Nanobody mutations at an acidic and hydrophobic site on a HicB family protein

A surface that mixes carboxylates with nonpolar side chains makes competing demands on a binder, which must cover the hydrophobic groups without depriving nearby charges of water or a partner. The site considered here posed this problem. It lay on a HicB family protein from Desulfovibrionaceae, possibly represented by a single domain, and the binder was a 117-residue nanobody. Nothing was tested at the bench, so all structures and effects on binding are model predictions.

Target sequence: MKYMALLNKEKHGFGVSFPDFPDCTTFGADEEEAVDMAHEALAMFVELQLESGMDLPEPMSKQDVLDLPGTGDKKIFGVEVSDDGTDFEAVELTLHRYLLERIEQYADKYGVAPADFLAVAAREAMRKDVFKE

Starting nanobody: QVQLQESGGGLVQAGGSLRLSCAASGSVDSIYYMGWYRQAPGKQRELVAVISVSARIMADSVKGRFTISRDNAKNTVYLQMDSLRPEDTAVYYCNARGELEGKEHYWGQGTQVTVSS

A model of the two together, with the target as the first chain:
Amino acid sequence: MKYMALLNKEKHGFGVSFPDFPDCTTFGADEEEAVDMAHEALAMFVELQLESGMDLPEPMSKQDVLDLPGTGDKKIFGVEVSDDGTDFEAVELTLHRYLLERIEQYADKYGVAPADFLAVAAREAMRKDVFKE
Amino acid sequence: QVQLQESGGGLVQAGGSLRLSCAASGSVDSIYYMGWYRQAPGKQRELVAVISVSARIMADSVKGRFTISRDNAKNTVYLQMDSLRPEDTAVYYCNARGELEGKEHYWGQGTQVTVSS
Repeated sequence: MKYMALLNKEKHGFGVSFPDFPDCTTFGADEEEAVDMAHEALAMFVELQLESGMDLPEPMSKQDVLDLPGTGDKKIFGVEVSDDGTDFEAVELTLHRYLLERIEQYADKYGVAPADFLAVAAREAMRKDVFKE
Repeated sequence: QVQLQESGGGLVQAGGSLRLSCAASGSVDSIYYMGWYRQAPGKQRELVAVISVSARIMADSVKGRFTISRDNAKNTVYLQMDSLRPEDTAVYYCNARGELEGKEHYWGQGTQVTVSS
């Protein structure tokens, strides 16, 4: 399913809201992060809704969203989410043992799962464009 | 198994502030996200805020007044509640959700927040 999101420039970054889900708002430091947060926040919120036994609303069209008051200065984008709340995929990675040990130790030091650490690290590497010449 | 210990509730005047804390213990490496729900008398339990390592959700009714934060090293989440109103009166429950494969929900016993006019 695809729900429209609104991206709004704020003092210290970008806010994201979903007209179909008023209680689902999130934030990113820049547009790219805000879009990533929109995908993760919506997936998390849909899972919470379905677990509570609630039905998902029929998505508003882009035009329905454009017709809402206060949207003229905001960017609109679509966010894909599964209609059964399964937006996470398990993957297998092969890493050098020493690196994996360092990842696990670092993640443990800060009380996060290795997968969460890797997600944060990947976003930072992409933001910094670490492979740019 | 995850155990959740809530603290910080109480009685406060309208316009005041409270900070709720929820410390997680046990199998904390399996926690995907933690959050706060509330239930007022005669009403259904409603979401207040949720936080993962990467994302935050705030209910519209508390946006701008409440802030959720997480101290990963202490496996503790906080709900800073400012500009409290009588309609914020409820039992506040900490919730934790395990990683995808576990999908276990854990709940605290709840802490009462009462906002007098």

Residues are numbered sequentially along each chain, without an antibody numbering scheme. Initially, binder Y33, L47, V50 and I57 covered a helical patch comprising target A41, M44, F45 and L48. Binder S54 hydrogen-bonded to target E40, and binder R97 formed salt bridges with target E47 and E51. Every mutation was made in the nanobody, and each candidate was built on and compared with the working design, the best found up to that point.

1. Y32R with R97K ranked higher and became the working design. In CDR1, tyrosine 32 had rested against target F88, whereas arginine formed a salt bridge with target E47. In CDR3, lysine 97 preserved the bridges to target E47 and E51. An extra positive charge plausibly suited this acidic stretch of helix, although the two contributions could not be separated.

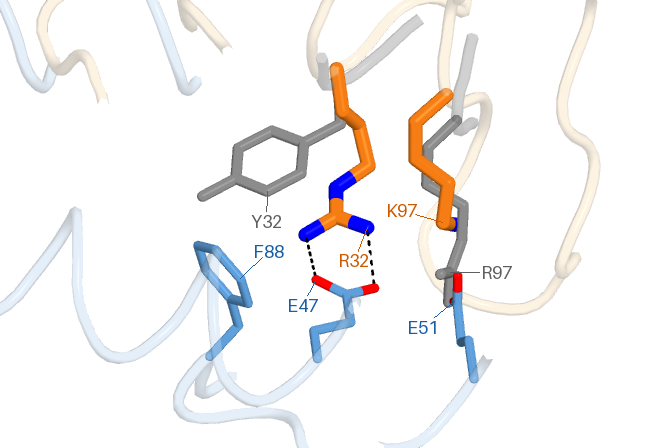
R97K and Y32R beside target E47, E51 and F88, with old side chains in gray, new ones in orange and target residues in blue. Each close-up shows one of several predicted models, with close polar atoms joined by dashes; the description keeps to bonds found in a majority of the models.

2. L100F was predicted to be tolerated, with essentially no change in rank. Leucine at this CDR3 position had only grazed target F88, and phenylalanine packed against it. The fuller contact apparently added little, and leucine was retained.

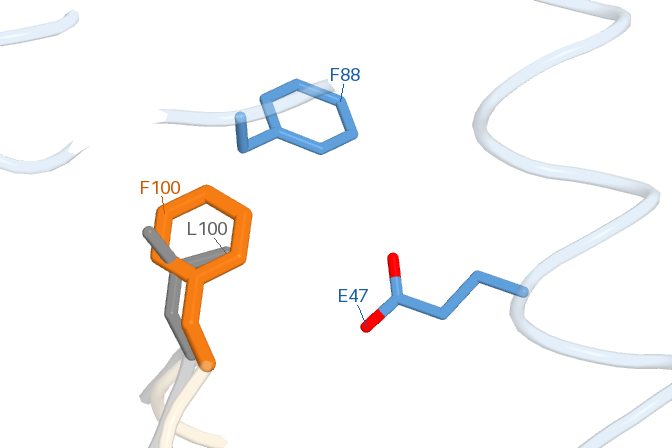
L100F with target E47 and F88.

3. Combining I57T and L100Y left predicted affinity about the same, and neither was adopted. In CDR2, isoleucine 57 had packed against target A41, M44 and F45; threonine instead hydrogen-bonded to the backbone of target T25. Tyrosine 100 lay against target F88, much as phenylalanine had. The new hydrogen bond may have offset the lost nonpolar contact.

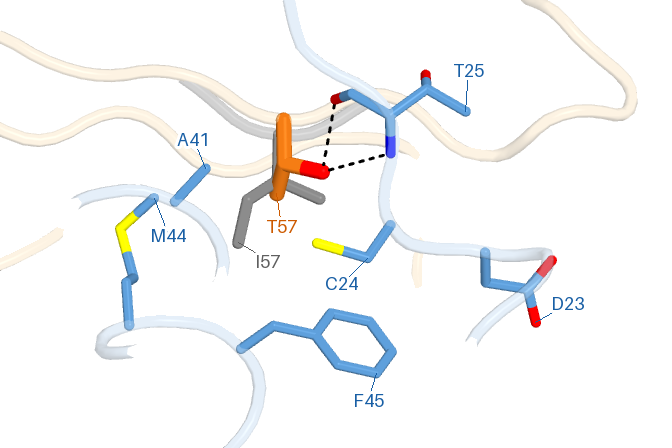
I57T among target D23, C24, T25, A41, M44 and F45.

4. The candidate carrying A55R and K97N ranked far lower and was discarded. Alanine 55 in CDR2 had sat against target E40, and lysine 97 had paired with target E47 and E51. No reliable binding arrangement was predicted for the variant, so its contacts could not be interpreted. Crowding by arginine and loss of the lysine charge were both possible causes.

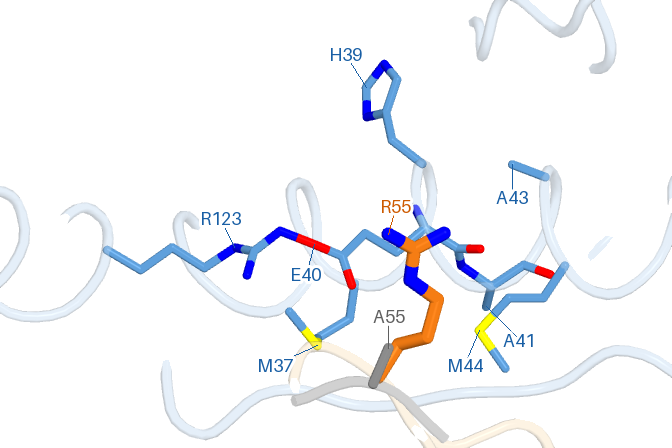
A55R laid onto the earlier design's pose, with target M37, H39, E40, A41, A43, M44 and R123.

5. Predicted affinity was lower with I57F and H105R, which were not kept. Phenylalanine 57 still reached target F45 but exchanged A41 and M44 for D23. In CDR3, a hydrogen bond from histidine 105 to target E51 became a salt bridge from arginine, while binder K63 lost contact with target T25. The ring perhaps fitted the hydrophobic patch poorly, and the added charge pair did not rescue the combination.

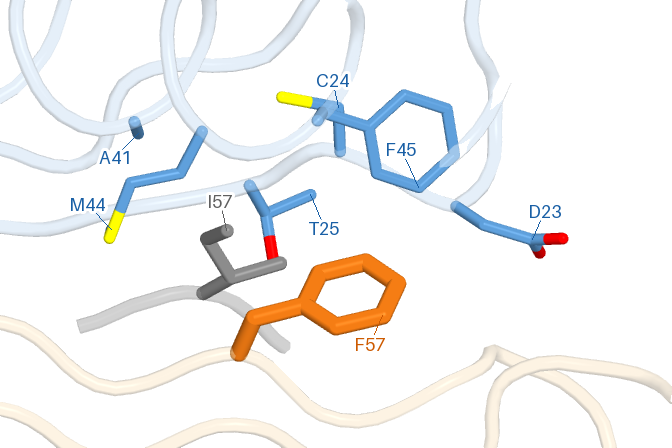
I57F with target D23, C24, T25, A41, M44 and F45.

6. Y33A together with I57L was predicted to be damaging and was set aside. Tyrosine 33 in CDR1 had packed against target M44 and E47 and hydrogen-bonded to the latter, whereas alanine scarcely reached M44. Leucine 57 held target M44 and F45 but lost A41. Thinner coverage of the helix probably outweighed a new hydrogen bond from binder R56 to the backbone of target F27.

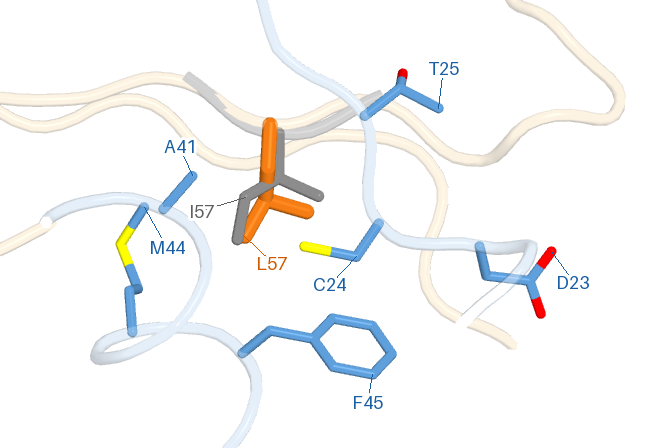
I57L alongside target D23, C24, T25, A41, M44 and F45.

7. S30H alone ranked higher and was carried forward. Neither serine nor histidine at this CDR1 position made a persistent contact with the target. Elsewhere, binder D60 gained a backbone-to-backbone hydrogen bond with target P22. An indirect effect was possible, but the local contacts did not explain the result.

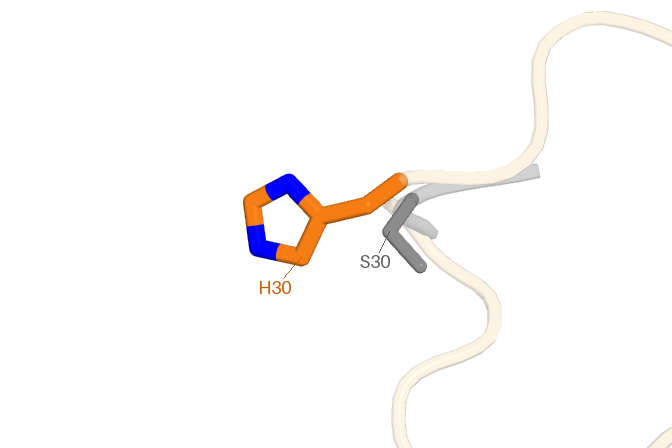
S30H, with no target residue near enough to be drawn.

8. R32G and Y33S lowered predicted affinity sharply, leaving the working design in place. Glycine 32 gave up the salt bridge to target E47 and contact with F88, only brushing D116. Serine 33 kept none of the tyrosine's contacts with target M44 and E47, and binder V50 lost target M44 and L48. Binder K103 picked up a salt bridge to E47, but this apparently could not compensate for stripping two adjacent side chains from the interface.

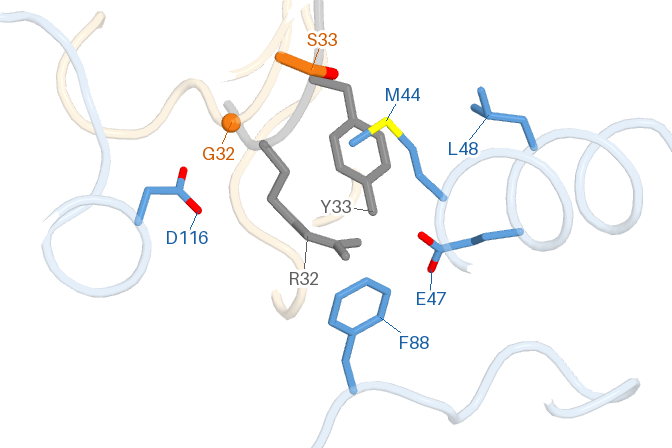
Y33S and R32G near target M44, E47, L48, F88 and D116.

9. The CDR2 pair S54T and A59S was predicted to be advantageous, and both entered the working design. Threonine 54 kept the serine's hydrogen bond to target E40, while adding packing against D116 and a hydrogen bond from its backbone to target R123. Serine 59 hydrogen-bonded to target D23, which alanine had merely rested against. Both small additions, a methyl and a hydroxyl, seemed to suit their surroundings, though neither was examined alone.

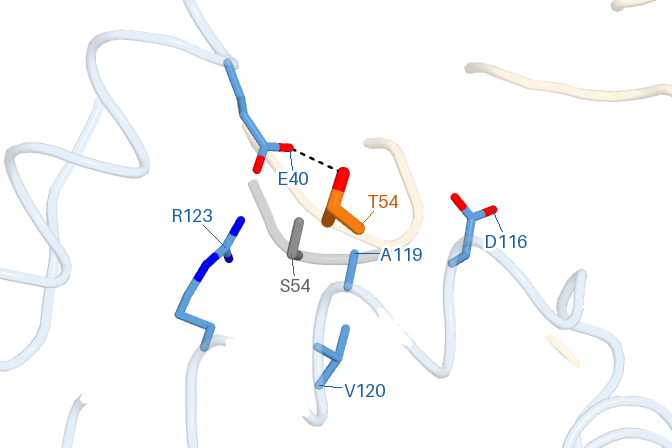
S54T with target E40, D116, A119, V120 and R123.

10. With R32F and V53F, the candidate ranked lower and was dropped. Phenylalanine 32 traded the salt bridge to target E47 for packing on F88. In CDR2, phenylalanine 53 extended the valine's contacts with target V112 and D116 to include V120. Binder Y33 also lost its hold on target E47, suggesting that the added nonpolar contact did not repay the loss of polar partners for this glutamate.

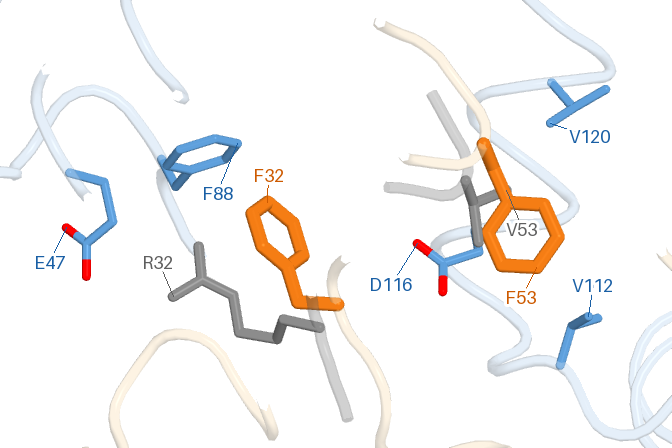
V53F and R32F with target E47, F88, V112, D116 and V120.

11. V50N and A55Y were predicted to be severely damaging and were not retained. In CDR2, valine 50 had covered target M44 and L48, but asparagine touched only M44. Tyrosine 55 reached beyond target E40 to M44. Binder Y33 lost target E47, and binder D29 approached the like-charged target D108. An amide on the hydrophobic patch, a bulky ring in place of alanine, or both may have unsettled the fit.

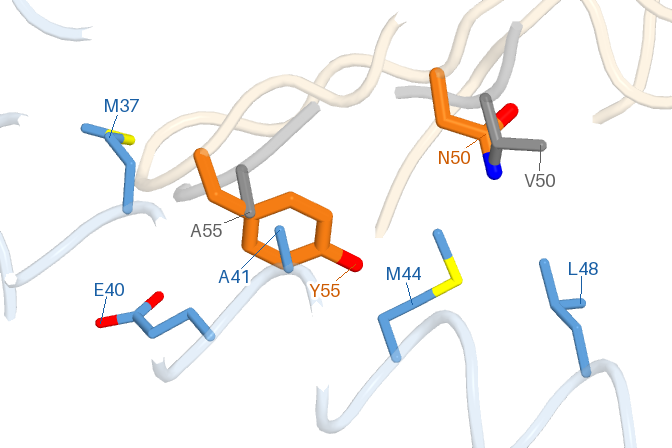
A55Y and V50N beside target M37, E40, A41, M44 and L48.

12. T54N with A55G gave lower predicted affinity, so the working design stood. Asparagine 54 lay against target E40 without the threonine's hydrogen bonds to E40 and R123 or its packing on D116. Glycine 55 made only glancing contact with target M37, E40 and M44. Binder L47 and V50 also lost target F45 and L48, respectively, consistent with a more loosely seated CDR2.

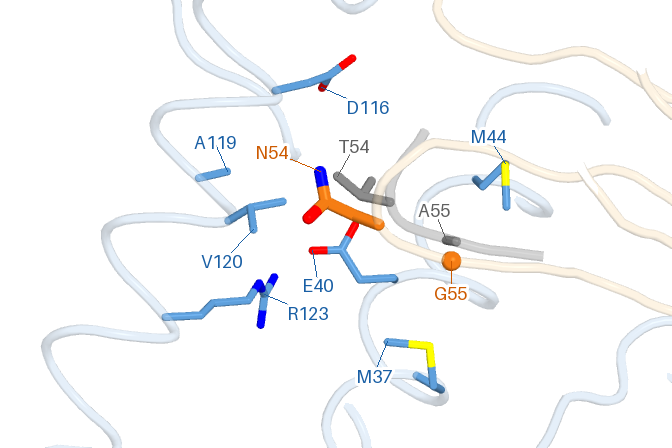
T54N and A55G with target M37, E40, M44, D116, A119, V120 and R123.

13. Y33F and S59F ranked much lower and were rejected. Phenylalanine 33 kept target M44 but lost E47. Phenylalanine 59 replaced the hydrogen bond to target D23 with packing against D23, C24 and F45. The nanobody shifted on the target, breaking the hydrogen bond between binder T54 and target E40. The large size increase at position 59 was a plausible, though unproven, cause.

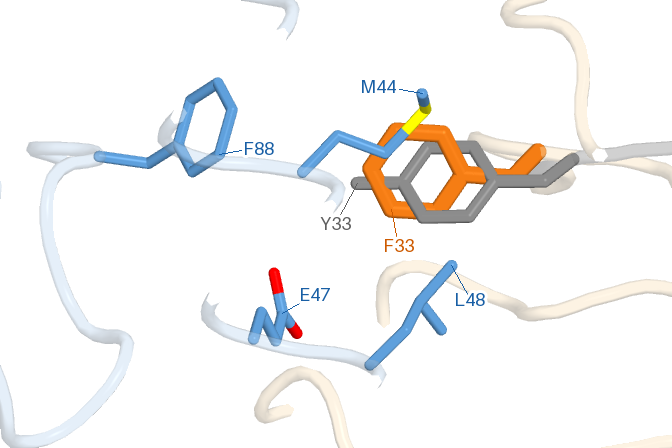
Y33F near target M44, E47, L48 and F88.

14. Predicted affinity fell with A55M and K103N, and neither was kept. Methionine 55 packed against target M37, A41 and M44 instead of E40. In CDR3, asparagine 103 retained little of the lysine's contact with target E51. As with tyrosine at position 55, binder Y33 lost target E47 and binder D29 neared target D108, hinting that bulk here disturbed the wider interface.

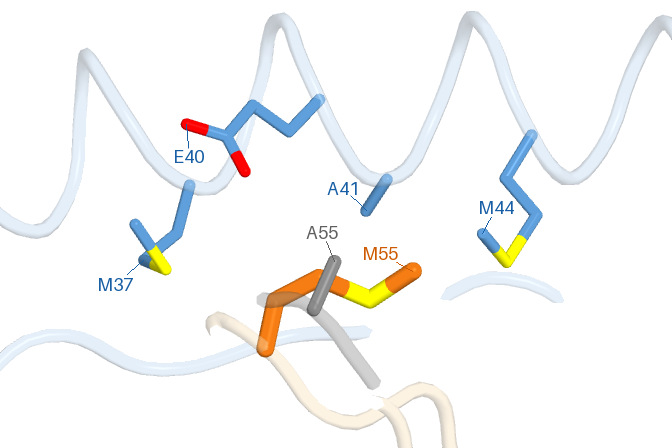
A55M among target M37, E40, A41 and M44.

15. Y33N and K97S were predicted to be tolerated, ranking about level with the working design, which was retained. Asparagine 33 kept target M44 but lost E47. Serine 97 abandoned the salt bridges to target E47 and E51 and only skimmed L48, while binder L100 came to rest against E47. The contacts did not explain why these losses cost so little, but the result suggested that losing lysine was not, by itself, the cause of the large drop in candidate 4.

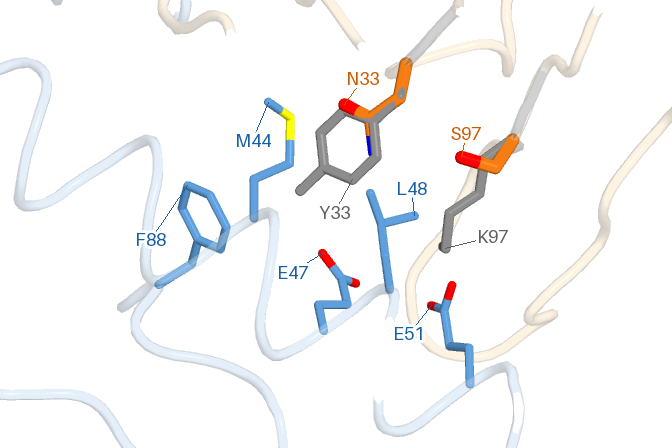
Y33N and K97S with target M44, E47, L48, E51 and F88.

16. Y33V with H105L raised predicted affinity and became the working design. Valine 33 maintained packing on target M44 without the tyrosine's contacts to E47. Leucine 105 lay against target E51, to which histidine had hydrogen-bonded. Both hydrogen bonds were therefore dispensable in this combination. Compact aliphatic groups may have fitted the helix better, but the gain could not be assigned to either mutation.

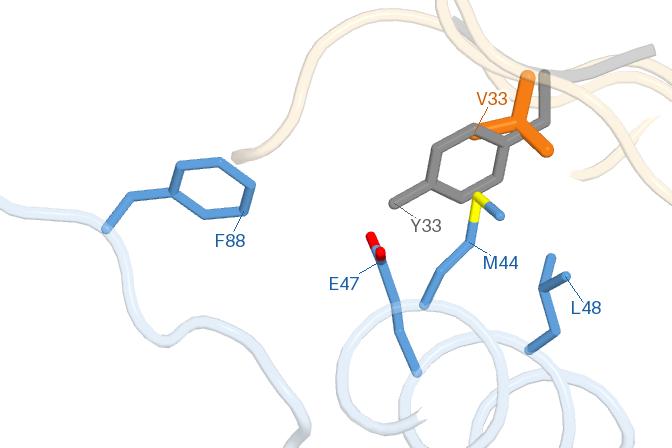
Y33V beside target M44, E47, L48 and F88.

17. V33W and R56V ranked lower and were not carried forward. Tryptophan 33 reached target L48 as well as M44. In CDR2, valine 56 preserved the backbone hydrogen bond to target T26 but lost the arginine's packing on F27. Binder D60 lost its bond to target P22, and binder L105 left target E51. These losses may have outweighed the ring's extra coverage.

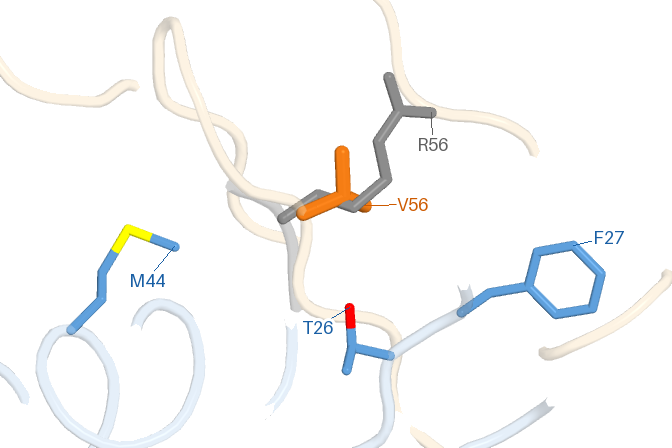
R56V with target T26, F27 and M44.

Candidate 16 was the best design overall and ranked far higher than the starting nanobody, with a confidently predicted interface. It carried S30H, Y32R, Y33V, S54T, A59S, R97K and H105L.

Final nanobody: QVQLQESGGGLVQAGGSLRLSCAASGSVDHIRVMGWYRQAPGKQRELVAVISVTARIMSDSVKGRFTISRDNAKNTVYLQMDSLRPEDTAVYYCNAKGELEGKELYWGQGTQVTVSS

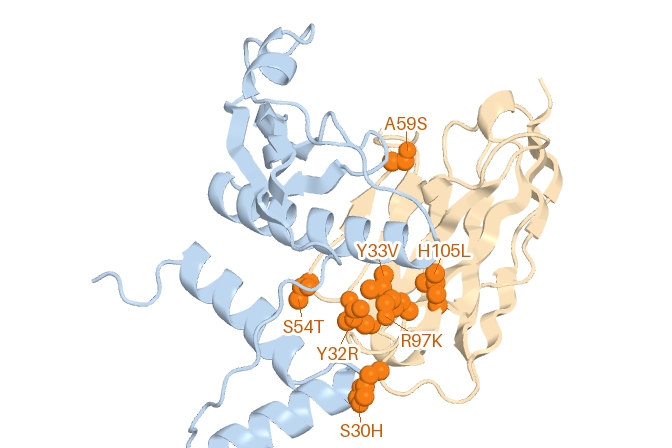
The whole final complex, with the target in pale blue, the binder in pale orange and side chains that differ from the start as orange spheres.

For this target, the predictions favored aliphatic coverage of the hydrophobic helix face, with binder V33, L47, V50 and I57 over target A41, M44, F45 and L48, although threonine was tolerated at 57. Beside that patch, they favored arginine at binder position 32 opposite target E47. Binder K97 bridged target E47 and E51 but appeared replaceable, and binder L105 met E51 without needing a charge. Histidine was preferred at position 30 for no evident reason, while aromatic residues at 100 offered nothing over leucine.

CDR2 was predicted to do best with small side chains at several closely fitted positions: threonine at 54 for target E40 and D116, alanine at 55, and serine at 59 for target D23. The backbones of binder R56, M58 and D60 added hydrogen bonds to target T26, T25 and P22, respectively. The predictions argued against replacing alanine 55 with anything larger or with glycine, against aromatic rings at 53, 57 or 59, against an amide at 50 or 54, and against removing most of the side chains at 32 and 33. Because these changes were all made in pairs, each warning remained an inference from the combinations tried.